The target is a putative quinol monooxygenase from Ornithinimicrobium.

Target sequence: MFIVRVAARAKDGAQEQFLQVLREQIEEVPRRYPLCHTYRACVDAVDPQAVLVYEVWVSREAYVEFSRSDYVAQVMSQLSPLMSEQDAAFYEAEPAELPLA

Starting binder sequence: MSEKLEKIKKMVKEGISKNFDDPELVEKLFKIVDSVSDPEEILSLVQLMFSYYPVESPELAEFFKKLLQRVKAKMQ

Predicted complex (target, then binder):
């Protein structure tokens, strides 16, 4: 699995628009890209202007194909006027097997 | 303001053309850069690109790292 974690903040006055773009992505990305297992955005419980986007992809290659798409180009143009800061981290990981009795 | 923004855009576009070998992707990225009207938006755009493309190779990761630094410096 290839995991993407994005810590982001909207510009002052742009939080509602920013969250609306994220809500559209949550619905559209898994629908358009079946190799996306998880696409979620969470508002921080303490700081309502902080958002964590959590993505799980089958592989790095699936994420690279997505990143080069027309959809991502559109998303970048929608988000660039709305965001003030962003930091992304990437992890390669496998689901842990739960202990069986 | 406009003149500074256009210099930054030119620098970003030159870097993109040198570091991507897919003409369709380069064209898409150029259109996005050209649509920006504010220097702070260019910084946000480069940060967004840094969240997508560096996973492809260490060379792209280094390119975007340096690009972000250069954009920040020119905004001073």
């Amino acid at each position: 699995m290839f995991i993407v974690r994005v810590a982001a903040r909207a510009k002052d006055g742009a939080q509602e628009q920013f969250l609306q773009v994220l809500r559209e992505q949550i619905e559209e990305v898994p629908r358009r890209y079946p190799l996306c297992h998880t696409y979620r955005a969470c508002v921080d419980a303490v700081d309502p202007q902080a958002v964590l986007v959590y993505e799980v992809w089958v592989s790095r290659e699936a994420y690279v194909e997505f990143s080069r798409s027309d959809y991502v180009a559109q998303v970048m143009s929608q988000l660039s006027p709305l965001m003030s800061e962003q930091d992304a981290a990437f992890y390669e990981a496998e689901p842990a097997e739960l202990p069986l009795a | 303001m406009s003149e500074k923004l256009e210099k930054i855009k030119k620098m970003v576009k030159e870097g993109i053309s040198k570091n991507f070998d897919d003409p369709e992707l380069v064209e898409k990225l150029f259109k996005i850069v050209d649509s920006v009207s504010d220097p702070e938006e260019i910084l946000s755009l480069v940060q967004l690109m840094f969240s997508y493309y560096p996973v492809e190779s260490p060379e792209l990761a280094e390119f975007f790292k340096k690009l972000l630094q250069r954009v920040k410096a020119k905004m001073q």

Every structure and outcome here was computed, and no affinity was measured.

The first design made two replacements in the binder's third helix, L45V+L48F. L45 had rested on the target's S80, and L48 among its M76, L79, S80, M83 and Q86. Predicted affinity fell sharply, and no reliable bound arrangement emerged. A shortened side chain and a bulky ring could each have spoiled the fit, but their effects could not be separated.

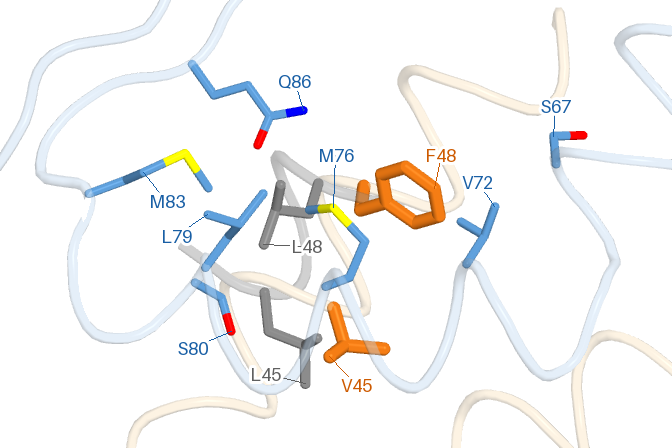
L45V+L48F near target M76, L79, S80, M83 and Q86, with old side chains gray, new ones orange and target residues blue. Dashes in these pictures mark polar contacts in a single prediction; the text goes by what most predictions agree on, which may be fewer bonds.

Y52F removed the hydroxyl from a binder tyrosine lying against target S67, V72 and M76. The design ranked level with the starting binder, which remained the incumbent, or best so far. Phenylalanine kept V72 and M76 but lost S67, suggesting that the hydroxyl contributed little.

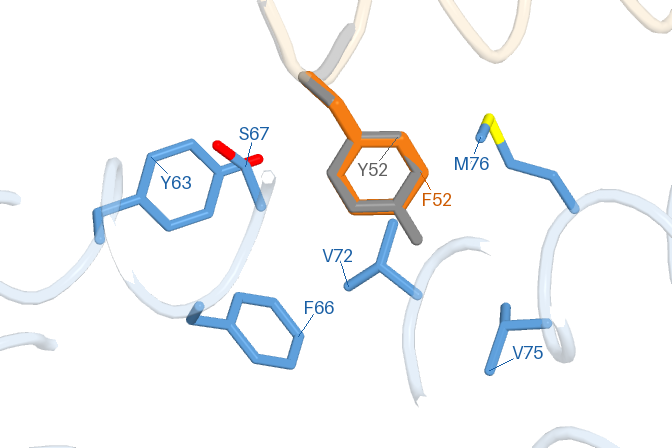
Y52F among target S67, V72 and M76.

In the binder's second helix, I32V trimmed a side chain that touched target A73, M76 and S77. This was predicted to boost binding, and the design became the incumbent. Valine retained A73 and M76, while binder L45 shifted from target S80 to M76. A smaller nonpolar group may have let the helices settle together more comfortably.

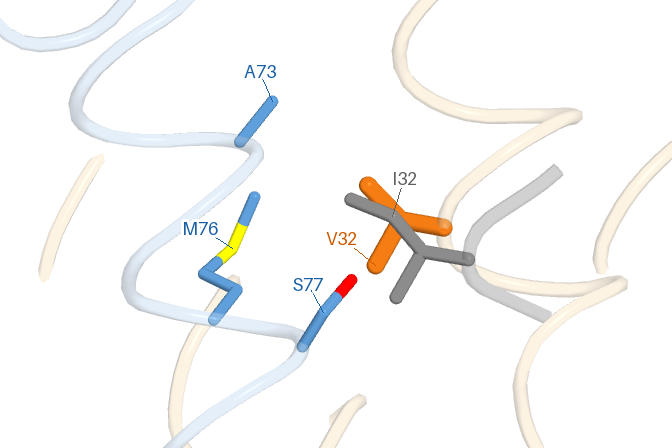
I32V beside target A73, M76 and S77.

L45H put histidine in place of the binder leucine that now leaned on target M76. Computed binding went down steeply, and the binder could not be placed with confidence. A polar ring was probably a poor substitute for leucine against methionine's greasy side chain.

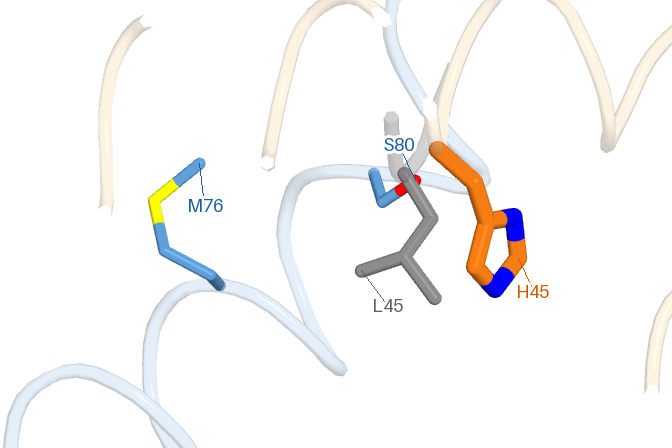
L45H near target M76 and S80.

L45Y+S51L altered the same leucine along with binder S51, which hydrogen-bonded to target Q86 and, through its backbone, to Y63. The pair ranked far lower and gave no dependable model of the complex. Both replacements added bulk, and leucine lacks serine's hydrogen-bonding hydroxyl, so either could have been responsible.

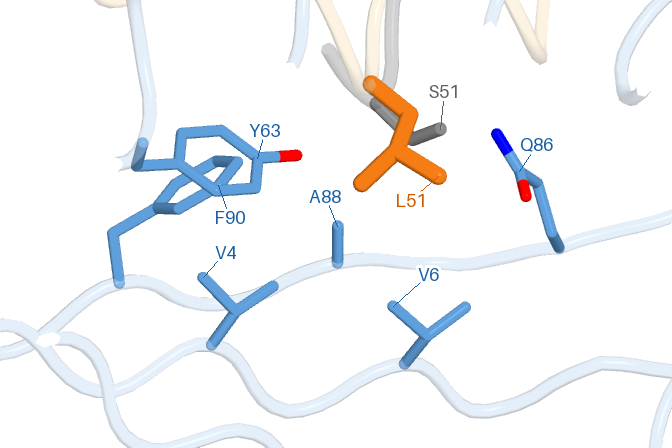
S51L near target Y63, Q86, A88 and F90.

Next came L43Y+E56L. Binder L43 had no consistent contact with the target, whereas E56 touched target V64 and formed a salt bridge with R68. Predicted affinity rose, and both replacements joined I32V in the incumbent.

Y43 likewise made no lasting contact, but L56 lay against both V64 and R68. Elsewhere, binder L45 regained target S80 and binder Y52 lost target S67. Arginine has a hydrocarbon stem beneath its charged tip, so nonpolar packing may have more than repaid the lost salt bridge. Neither replacement was tested alone, however, and the credit stayed with the pair.

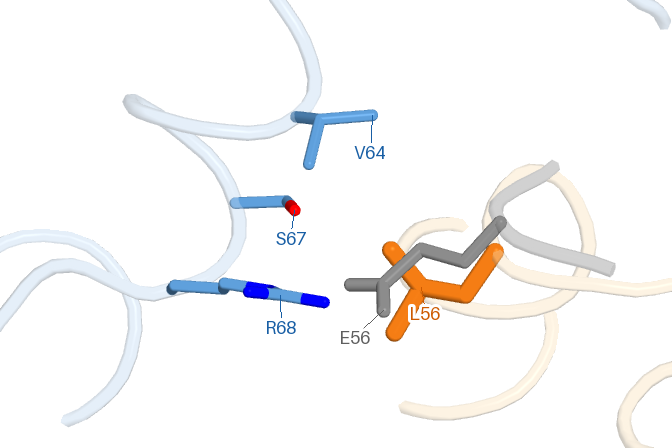
E56L beside target V64, S67 and R68.

S35N+Y52M changed a binder serine that only grazed target S77 and the tyrosine now nestled against target F66, V72 and M76. The design ranked worse than the incumbent. N35 remained at the fringe, M52 exchanged F66 for S67, and binder M49 lost its hold on target M76. A flexible chain may have filled this site less well than an aromatic ring, although a cost from S35N could not be excluded.

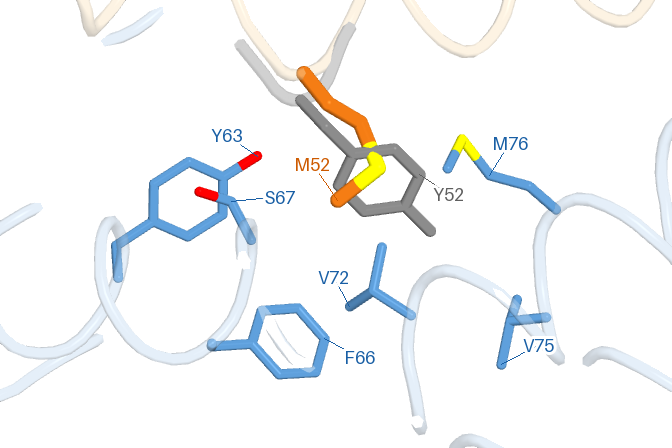
Y52M among target F66, S67, V72 and M76.

S51K lengthened and charged the binder serine that sat against target Q86 and hydrogen-bonded to it and to Y63. The replacement was predicted to diminish binding greatly, and no credible bound position was found. As the earlier leucine variant had hinted, this spot may have room only for a small side chain.

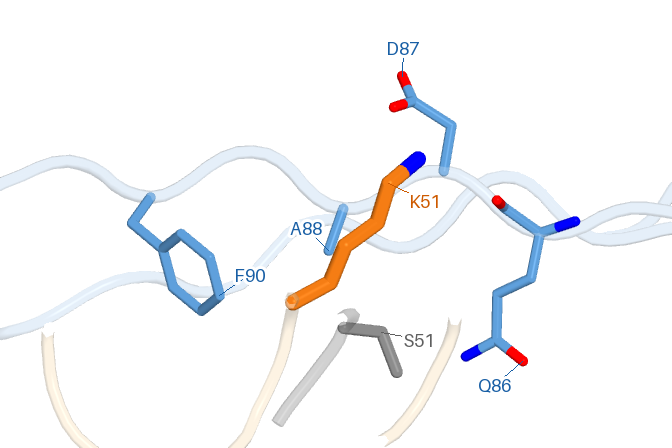
S51K laid onto the earlier design's pose, near target Q86, A88 and F90.

L45Y+Y52H replaced two binder residues that shared target M76, with L45 also touching S80 and Y52 also touching F66 and V72. Computed binding went down by a wide margin, and the placement of the binder became uncertain. Tyrosine may have crowded position 45, or histidine may have been too polar for position 52; the design could not distinguish these explanations.

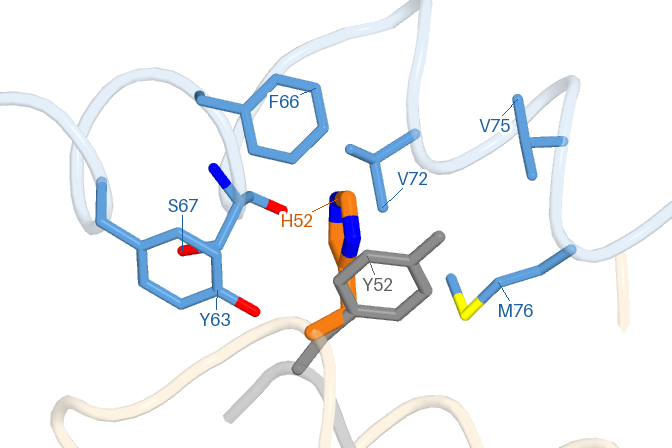
Y52H laid onto the earlier design's pose, near target F66, V72 and M76.

V32S put a small polar residue where the incumbent's valine met target A73. It ranked far worse. Serine merely brushed A73 and S77. Taken with I32V, this suggested that the site tolerated trimming only while enough nonpolar surface remained to reach the target helix.

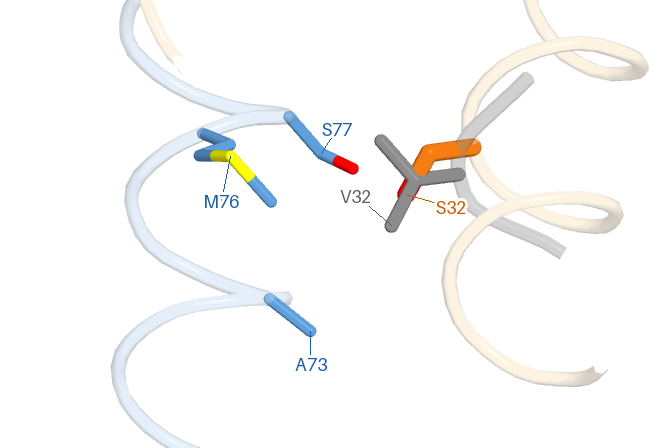
V32S beside target A73, M76 and S77.

V55T exchanged a methyl group for a hydroxyl. The binder's valine had packed against target F2, Y63 and F90, with a backbone hydrogen bond to R60. Predicted affinity fell substantially. Threonine kept F2, F90 and the R60 bond but lost Y63, and binder M49 lost target M76; a new backbone hydrogen bond from binder Y52 to Y63 did not compensate. Because valine and threonine are nearly the same shape, the likely cost was placing a polar group in an aromatic pocket.

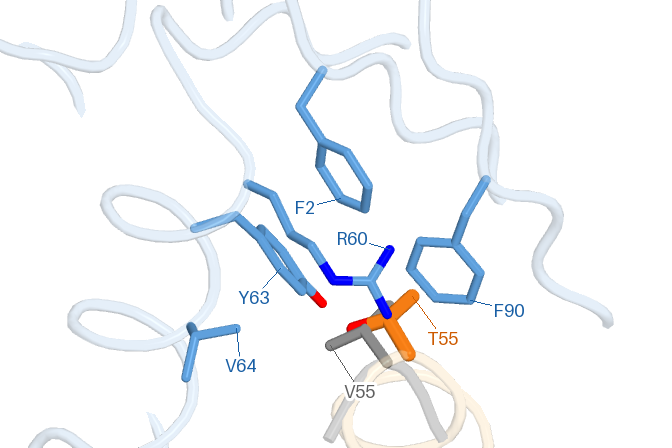
V55T among target F2, R60, Y63 and F90.

L25M changed a leucine in the binder's second helix that lay along target R68. The ranking was essentially unchanged, and the incumbent stayed. Methionine made the same contact, so either nonpolar chain appeared able to cover the arginine.

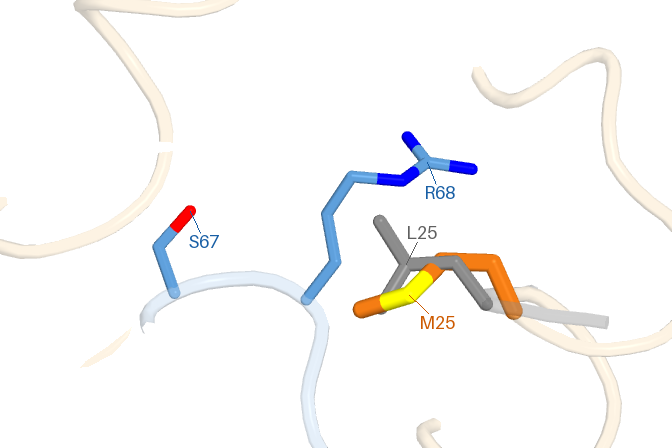
L25M beside target S67 and R68.

D22Q neutralized and lengthened a binder loop residue that formed a salt bridge with target R68. Computed binding went down markedly. Glutamine still touched R68 and hydrogen-bonded to it, but a neutral amide apparently could not stand in for the negative charge. With E56 already replaced, D22 had been this arginine's only salt-bridge partner on the binder, which may explain the size of the loss.

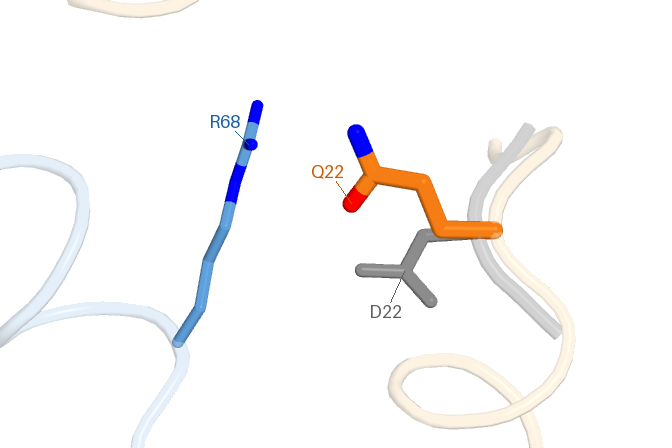
D22Q beside target R68.

L48G removed the binder side chain that reached target M76, L79, S80, M83 and Q86. The design ranked far lower, with no trustworthy docking arrangement. Glycine would be expected to leave a hollow in the middle of the interface, and its flexibility could also have weakened the helix.

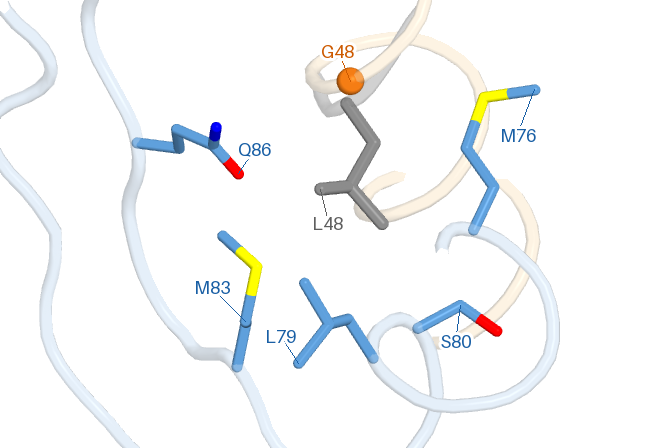
L48G laid onto the earlier design's pose, near target M76, L79, S80, M83 and Q86.

V55P returned to the binder valine set among target F2, Y63 and F90 and backbone-bonded to R60. The design ranked higher, and proline was carried into the incumbent. P55 preserved all of those contacts, while binder Y52 gained a backbone hydrogen bond to target Y63 and binder L48 lost target M83.

The same Y52 bond had appeared with threonine, so it was unlikely to explain the gain by itself. More plausibly, proline's compact nonpolar ring suited the aromatic pocket while stiffening the backbone.

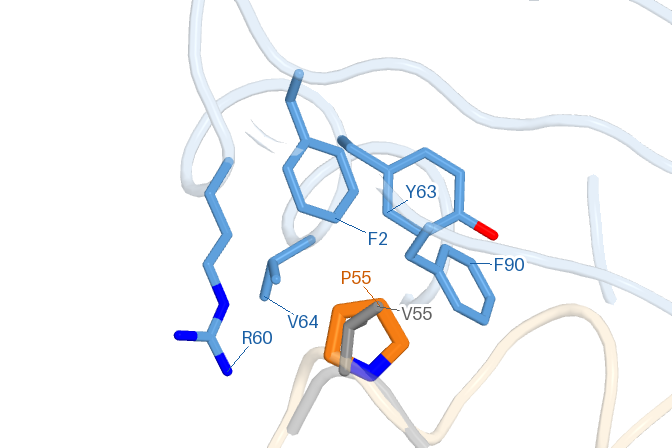
V55P among target F2, R60, Y63 and F90.

L45A shortened the binder leucine spanning target M76 and S80. Predicted affinity fell heavily, and the complex could no longer be modelled convincingly. Alanine was probably too short to bridge the gap. Since every design with a smaller or ring-bearing residue here had fared poorly, both the size and the nonpolar character of leucine seemed to matter.

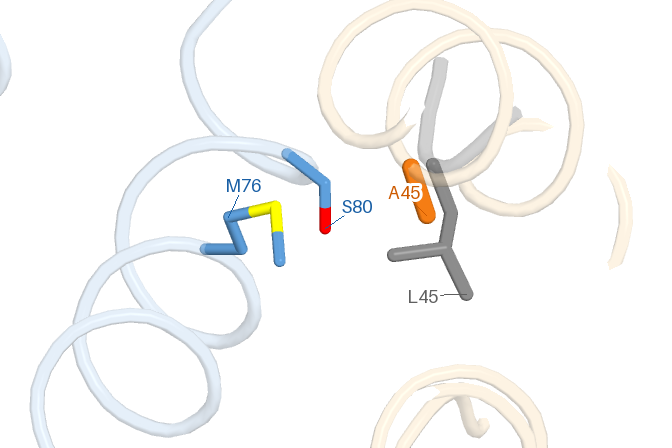
L45A near target M76 and S80.

E41A cut back a binder glutamate that rested on target P81. The design ranked far worse. A41 touched S80 instead, and new contacts formed between binder V32, S35 and E40 and target M76, S77 and K11, respectively. Meanwhile binder L45 lost target S80, and binder P55 lost both target F2 and its bond to R60. Such distant changes suggested that the binder had shifted as a whole, loosening its grip on the aromatic pocket.

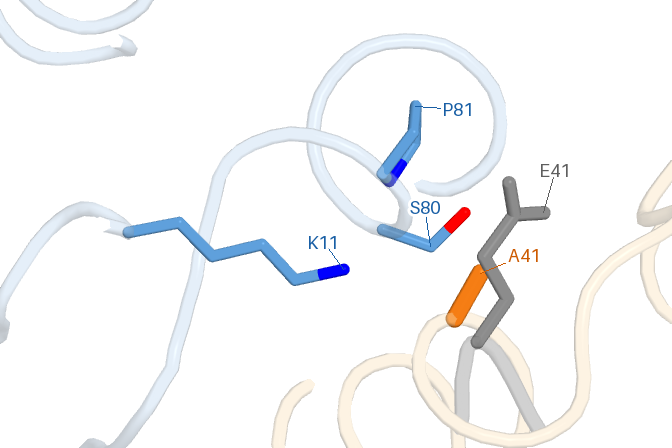
E41A near target K11, S80 and P81.

The best design overall was therefore I32V+L43Y+V55P+E56L. It ranked far higher than the starting binder, and its interface was predicted with confidence.

Final binder sequence: MSEKLEKIKKMVKEGISKNFDDPELVEKLFKVVDSVSDPEEIYSLVQLMFSYYPPLSPELAEFFKKLLQRVKAKMQ

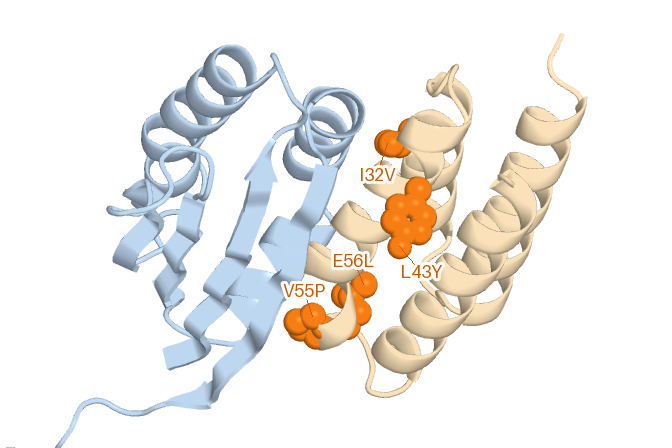
The final complex, with the target pale blue, the binder pale orange and the side chains that differ from the start as orange spheres.

The predictions favored a binder that covered the target's helical surface around M76 with closely fitted nonpolar side chains. That meant leucines at binder positions 45 and 48, valine at 32, and an aromatic ring at 52, where tyrosine and phenylalanine ranked alike. The target's F2, Y63 and F90 pocket favored a compact nonpolar residue at binder position 55, with proline the best of those tried.

Around target R68, the favored combination was a negative charge at binder position 22, leucine or methionine at 25, and leucine at 56, this last supported only together with Y43. The predictions also favored keeping the binder's small S51 beside target Q86 and its E41 against target P81. They argued against polar replacements at 32, 45 and 55, a long side chain at 51, loss of the charge at 22, and cutting back the side chains at 41, 45 or 48.